A tryptophan, the only one in its chain, lies on a helix of the target, a KTSC domain-containing protein from Sphingobacteriales. Beside it are an isoleucine and an arginine, and the preceding loop carries a methionine and a valine. A helical minibinder of 90 residues is modelled against this surface. All structures and changes in binding described here come from computational prediction, and none has been measured experimentally.

Target sequence: MPSAVIKSYRYDGDTQIFEVVYHSGKVYHYLNVPESEYRLFKATMVKGIWFNRHIKNKYAFKEVTPGLNQTDLFTT

Starting binder: DEEKRLIKQMMQPLKKDLANLPNSPEGEQIRNLITIILLMIAAITQAEMHRILKAARKAGASKKEIDKIKSDFQFIFNQLEELFEVVMPQ

Co-folded model of the target and the binder:
């Protein structure tokens, strides 16, 4: 189970983009996240704590809005 | 179950104490340390869960028994996440 804050997530190793969907419905892309960082996040049983400590304030990010004017890197 | 209810009851005073940490530079240092400690506890607990699951599977435990072990550990991880939410409110 992701966490009380994170609803779902996915990662693209080619672009190094870590997508996080919050229970609020907001979607964020964290940029230049190494695959090794993602594998540690995937492995932990306390994903909310791990994310806050190691990812949230370490990597640049942007909020993504699904829509006609938005490029979604996870759609092809 | 009764043991999980007791654990939640014991956790309430701890949550209250953590919620009262000051919003000062010293309080922030304490919050960061507590976060590291919660991660350390989580890693140790996760290692123990894997060891117990490995032993249970080797002993021929049923899927129901395995799922119960997983569920009991998930409760513990959820308690750590709840403490974290008090330490670092979103």
């Amino acid at each position: 189970m992701p966490s009380a804050v994170i609803k779902s997530y996915r990662y693209d190793g080619d672009t190094q983009i870590f997508e996080v969907v919050y229970h609020s419905g907001k979607v964020y892309h964290y940029l230049n996240v190494p695959e090794s960082e993602y594998r540690l996040f995937k492995a932990t049983m306390v994903k909310g704590i791990w994310f806050n400590r190691h990812i949230k304030n370490k990597y640049a990010f942007k909020e993504v809005t699904p829509g006609l004017n938005q490029t979604d890197l996870f759609t092809t | 179950d009764e043991e999980k209810r007791l654990i939640k009851q014991m956790m309430q005073p701890l949550k209250k104490d953590l919620a009262n940490l000051p919003n000062s530079p010293e309080g922030e240092q304490i919050r960061n340390l507590i976060t590291i400690i919660l991660l350390m506890i989580a890693a140790i607990t996760q290692a123990e869960m894997h060891r117990i699951l490995k032993a249970a599977r080797k002993a021929g435990a049923s899927k129901k028994e395995i799922d119960k072990i997983k569920s009991d550990f998930q409760f513990i991880f959820n308690q750590l996440e709840e403490l974290f939410e008090v330490v670092m409110p979103q």

In the starting model, binder helix 2 places Leu39 against the target's Ile49, Trp50 and Arg53, and Gln46 against the target loop. From helix 3, Phe77, Glu81 and Phe84 meet the target between Met45 and Asn52. Each variant makes one substitution in the running best, initially this starting design, and is compared with it.

## Leu39→Arg

Leu39→Arg, in binder helix 2, gives a large predicted loss. The leucine rests against target Ile49, Trp50 and Arg53, whereas the arginine variant cannot be placed reliably. A positive charge is probably ill suited to a largely nonpolar patch bordered by another arginine.

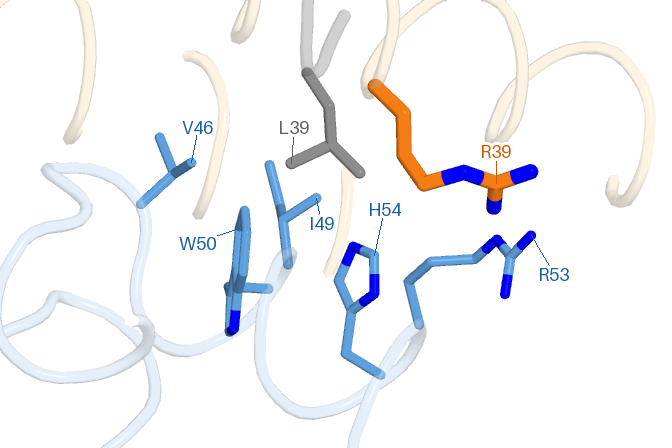
Leu39→Arg, with the old side chain in gray, the new one in orange and target residues, including Ile49, Trp50 and Arg53, in blue. Each close-up shows one of several predicted models, with close polar atoms joined by dashes; the description keeps to bonds found in a majority of the models.

## Glu81→Tyr

With Glu81→Tyr in helix 3, the binder ranks far lower. Glutamate touches target Val46 and Ile49 and hydrogen-bonds to the backbone of Lys47 and Gly48. No dependable complex emerges with tyrosine, whose bulky ring presumably cannot reproduce the carboxylate's bonds.

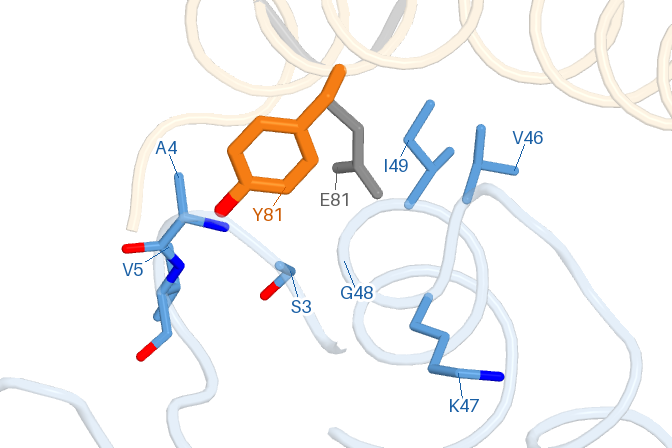
Glu81→Tyr, with the variant laid onto the earlier design's pose, near target Val46, Lys47, Gly48 and Ile49.

## Phe77→Trp

The calculation strongly disfavors Phe77→Trp, also in helix 3. Phenylalanine covers Met45 and Val46 of the target loop, and with tryptophan the binder's position becomes uncertain. The larger indole may not fit the space available.

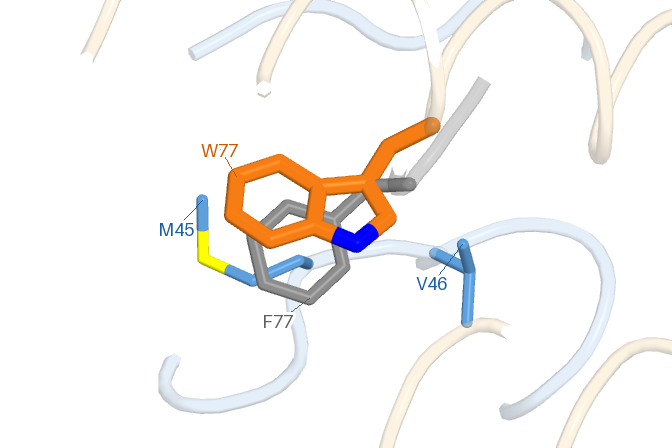
Phe77→Trp beside target Met45 and Val46.

## Ser24→Leu

Ser24→Leu, in the loop between binder helices 1 and 2, brings a predicted gain and becomes the running best. Neither side chain has a consistent contact with the target. The new contacts arise in helix 1, where Met10 now meets target Ala43 and Thr44, and Pro13 meets target Trp50. The leucine may alter how that helix settles, although the contacts do not show how.

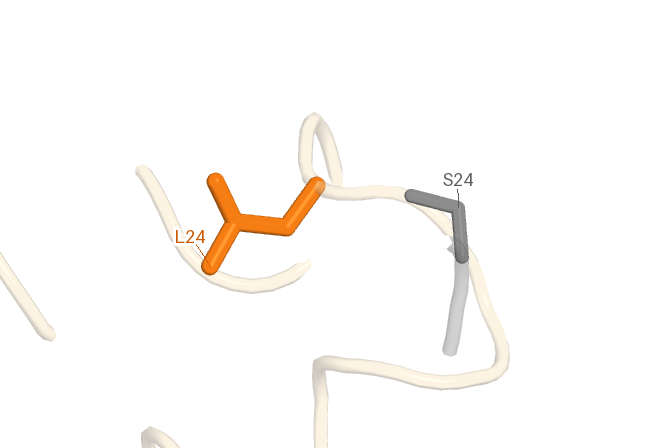
Ser24→Leu, with the old binder laid onto the new pose and no target residue near enough to draw.

## Gln46→Val

Predicted affinity falls steeply with Gln46→Val in helix 2. The binder's glutamine hydrogen-bonds to the backbone of target Ala43 and Met45 while lying against Thr44 and Met45. Valine has no side-chain group for such bonds, which may be why the variant finds no convincing placement.

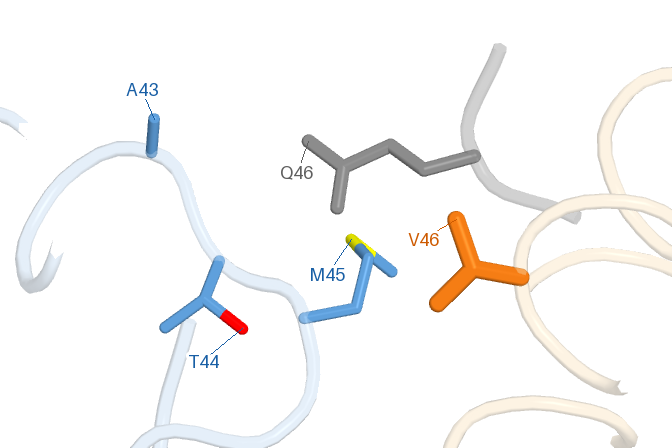
Binder Gln46→Val with target Ala43, Thr44 and Met45.

## Gln46→Phe

The Gln46→Phe variant is expected to be a much weaker binder. It too lacks a well-defined position on the target. Nonpolar surface, whether small or large, appears unable to replace the amide's bonds to the backbone of target Ala43 and Met45.

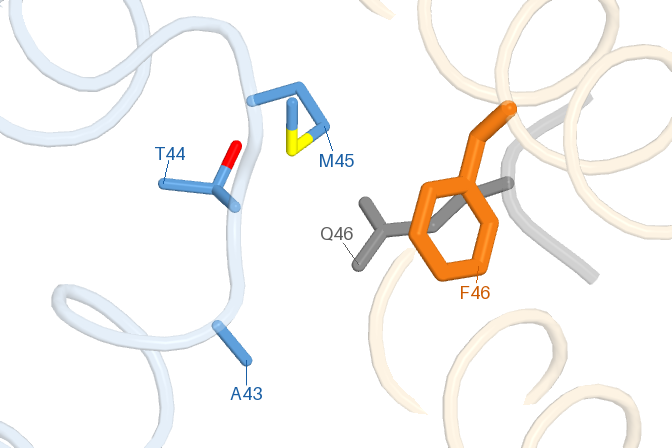
Binder Gln46→Phe next to target Ala43, Thr44 and Met45.

## Pro89→Gln

Pro89→Gln, in the binder's C-terminal tail, leaves the ranking about level and is not carried forward. Neither residue stays in touch with the target, so the position seems to matter little to the interface.

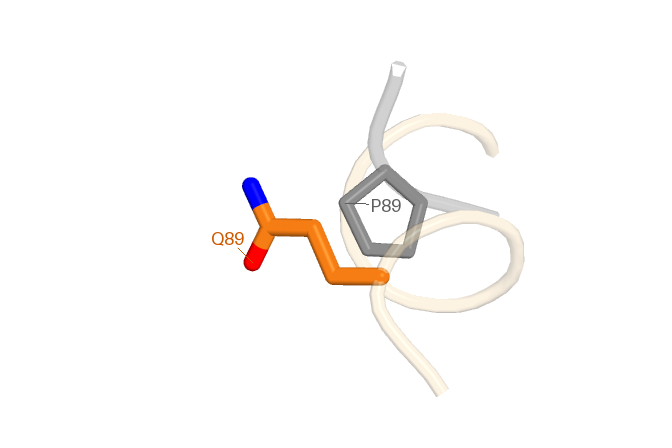
Pro89→Gln, with no target residue close enough to be shown.

## Phe84→Ile

A large predicted loss follows Phe84→Ile in helix 3. The ring lies against target Ile49 and Asn52, but the isoleucine variant yields no trustworthy arrangement. Either removal of the ring or the β-branched shape of isoleucine could be responsible, and this variant alone cannot distinguish them.

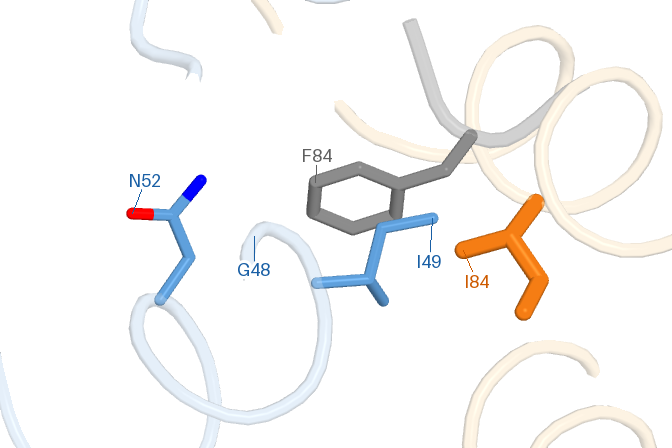
Phe84→Ile with target Gly48, Ile49 and Asn52.

## Phe77→His

Phe77→His ranks far below the running best. Histidine still reaches target Met45 and Val46, so a change of partners does not explain the result. A likely reason is that its smaller, more polar ring is a poorer match for these hydrophobic side chains.

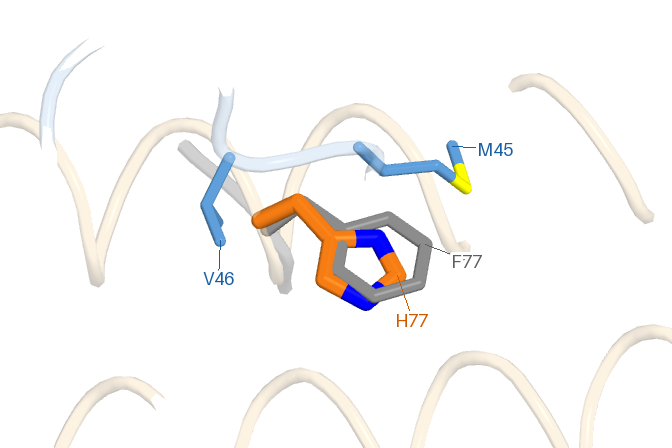
Phe77→His alongside target Met45 and Val46.

## Glu81→Phe

Glu81→Phe is disfavored by the calculation. The ring touches target Gly48 and Ile49, but the hydrogen bonds to the backbone of Lys47 and Gly48 disappear, and both this position and binder Leu80 lose contact with target Val46. As with tyrosine, aromatic bulk seems a poor exchange for the carboxylate.

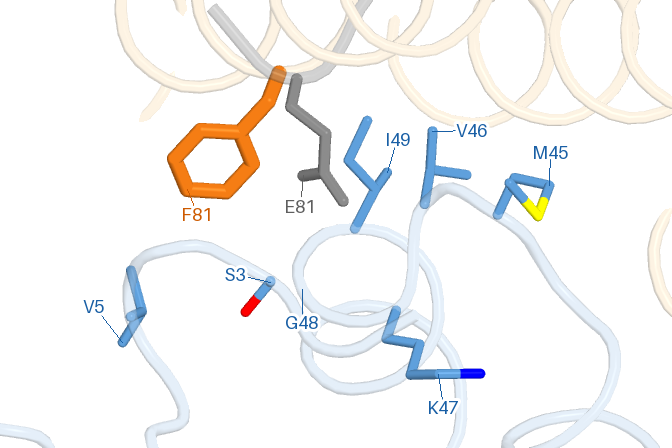
Glu81→Phe among target residues including Val46, Lys47, Gly48 and Ile49.

## Leu39→Ile

Predicted affinity falls with Leu39→Ile. Isoleucine keeps the same target partners, Ile49, Trp50 and Arg53, and binder Pro13 gains a contact with target Leu40, so the contacts leave the loss unexplained. Branching closer to the backbone may fit the patch, or the helix, less well.

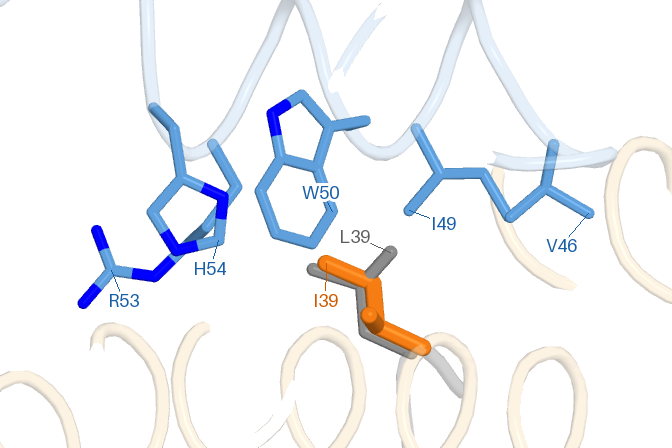
Binder Leu39→Ile with target Val46, Ile49, Trp50, Arg53 and His54.

## Leu38→Met

Leu38→Met, in helix 2, makes no appreciable difference to predicted binding, and leucine is retained. Both side chains only graze target Ile49, which suggests a peripheral position. A new contact between binder Leu6 and target Ala43 brings no evident benefit.

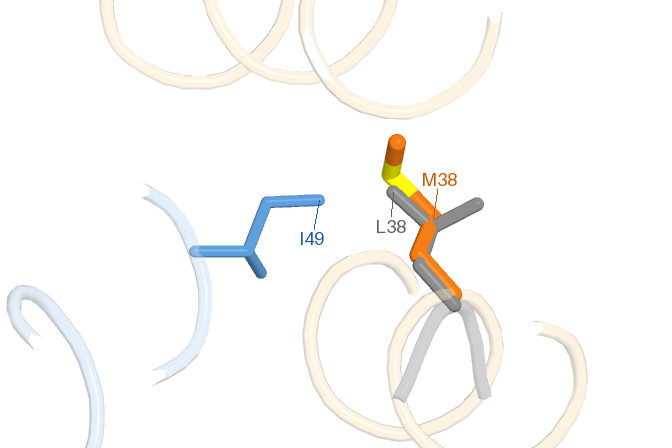
Leu38→Met near target Ile49.

## Asp17→Tyr

With Asp17→Tyr in helix 1, the design is expected to bind far more weakly. In the running best, the aspartate lies against target Arg53, forms a salt bridge with it and hydrogen-bonds to His54. Tyrosine holds no lasting contact. Binder Ile36 gains a contact with Arg53, but Met10 leaves target Ala43 and Thr44, and Pro13 leaves target Trp50. The aspartate's polar bonds thus appear to help hold helix 1 on the target.

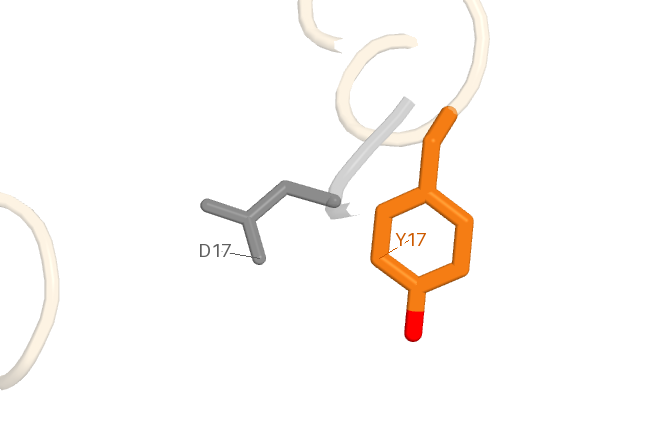
Asp17→Tyr, with the old binder laid onto the new pose and no target residue within drawing range.

## Phe77→Ser

Phe77→Ser is heavily disfavored in the prediction. Serine touches target Met45 and hydrogen-bonds to its backbone, but no longer reaches Val46. Elsewhere, binder Thr45 and Gln74 pick up target Met45 and Met1 respectively, while binder Met10 loses target Ala43. The new contacts apparently cannot make up for the hydrophobic cover of the phenyl ring.

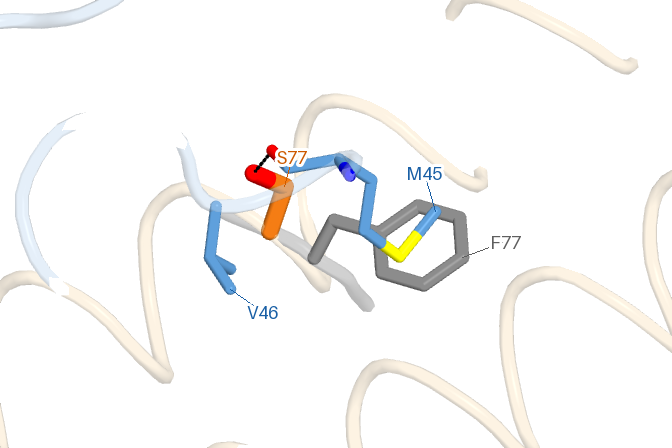
Phe77→Ser with target Met45 and Val46.

## Leu39→Tyr

The binder ranks much lower with Leu39→Tyr. Leucine's fit against target Ile49, Trp50 and Arg53 gives way to a complex too uncertain to interpret. Taken with arginine and isoleucine, the result suggests that this patch is selective for size and shape as well as nonpolar character.

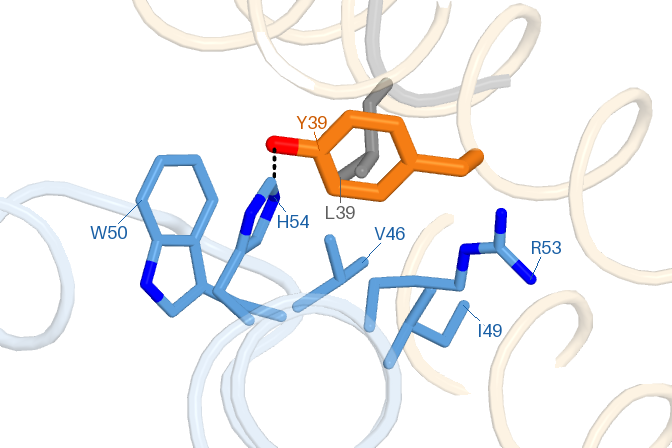
Binder Leu39→Tyr beside target Val46, Ile49, Trp50, Arg53 and His54.

## Gln46→Asn

Gln46→Asn produces a predicted loss. Asparagine keeps the hydrogen bond to the backbone of target Ala43 and still touches Met45, but gives up the bond to the Met45 backbone and the contact with Thr44. The penalty is milder than for valine or phenylalanine, consistent with an amide that has suitable chemistry but is one methylene too short.

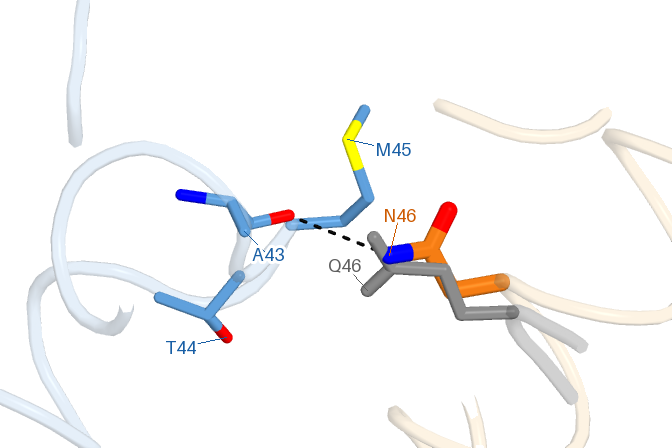
Binder Gln46→Asn near target Ala43, Thr44 and Met45.

## Phe84→Asn

Predicted affinity is essentially unchanged by Phe84→Asn, and the running best keeps its phenylalanine. Asparagine retains the contact with target Ile49 but not Asn52, and binder Met10 loses target Ala43. The ring therefore seems dispensable, and the loss with isoleucine more plausibly reflects that residue's shape.

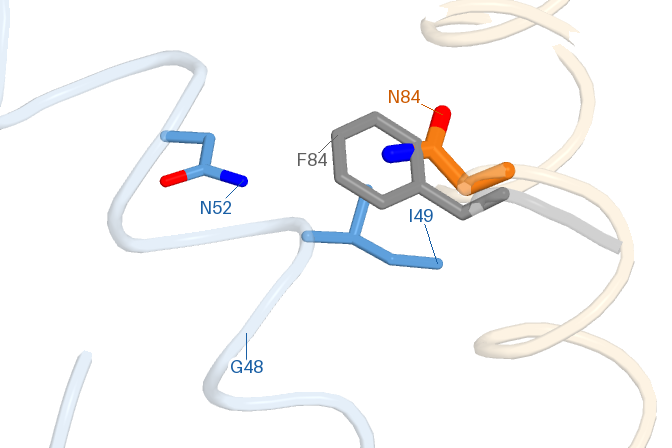
Phe84→Asn alongside target Gly48, Ile49 and Asn52.

## Pro13→Ile

Pro13→Ile, in helix 1, ranks higher and becomes the running best. Like proline, isoleucine rests on target Trp50 and His54. Binder Leu6 gains target Ala43, while binder Leu80 loses target Val46 and binder Arg5 comes close to the similarly charged target Arg39. Isoleucine may cover the aromatic residues more fully, and removing a proline may also regularize the helix. The contacts do not separate these explanations.

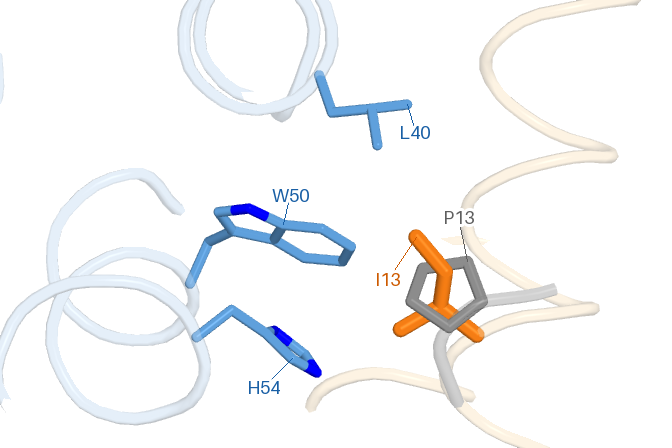
Pro13→Ile with target Leu40, Trp50 and His54.

## Requirements of the site

The best design overall carries Ser24→Leu + Pro13→Ile. It ranks far above the starting design, and its interface is predicted with confidence.

Final binder: DEEKRLIKQMMQILKKDLANLPNLPEGEQIRNLITIILLMIAAITQAEMHRILKAARKAGASKKEIDKIKSDFQFIFNQLEELFEVVMPQ

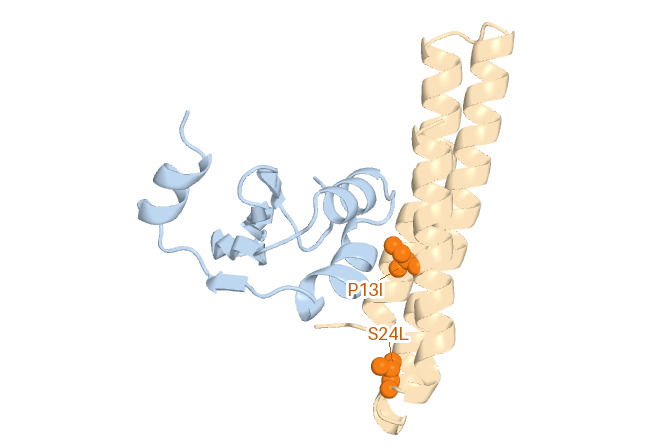
The whole final complex, with the target in pale blue, the binder in pale orange and the side chains that differ from the start as orange spheres.

The predictions favor closely fitted hydrophobic side chains at the center of the interface: leucine at binder position 39 against target Ile49, Trp50 and Arg53, and phenylalanine at 77 over target Met45 and Val46. Arginine, tyrosine and even isoleucine are disfavored at the first, as are a larger ring and more polar residues at the second.

Around this center they favor specific polar residues. Binder Gln46 offers an amide long enough to bond to the backbone of both target Ala43 and Met45, and binder Asp17 offers a carboxylate to target Arg53 and His54. Glutamate is preferred at binder position 81, although its backbone hydrogen bonds are not evident in the final model, where it lies against target Val46 and Ile49. Every aromatic replacement tried at these three positions ranks lower.

The calculation also favors engagement of binder helix 1, with isoleucine in place of proline at 13 against target Trp50 and His54, and leucine at loop position 24, which seems to act indirectly. Binder positions 38, 84 and 89 each tolerate a substitution, though 84 does not accept isoleucine. On this evidence, a binder should keep its fitted hydrophobic center and avoid trading the surrounding polar contacts for bulk.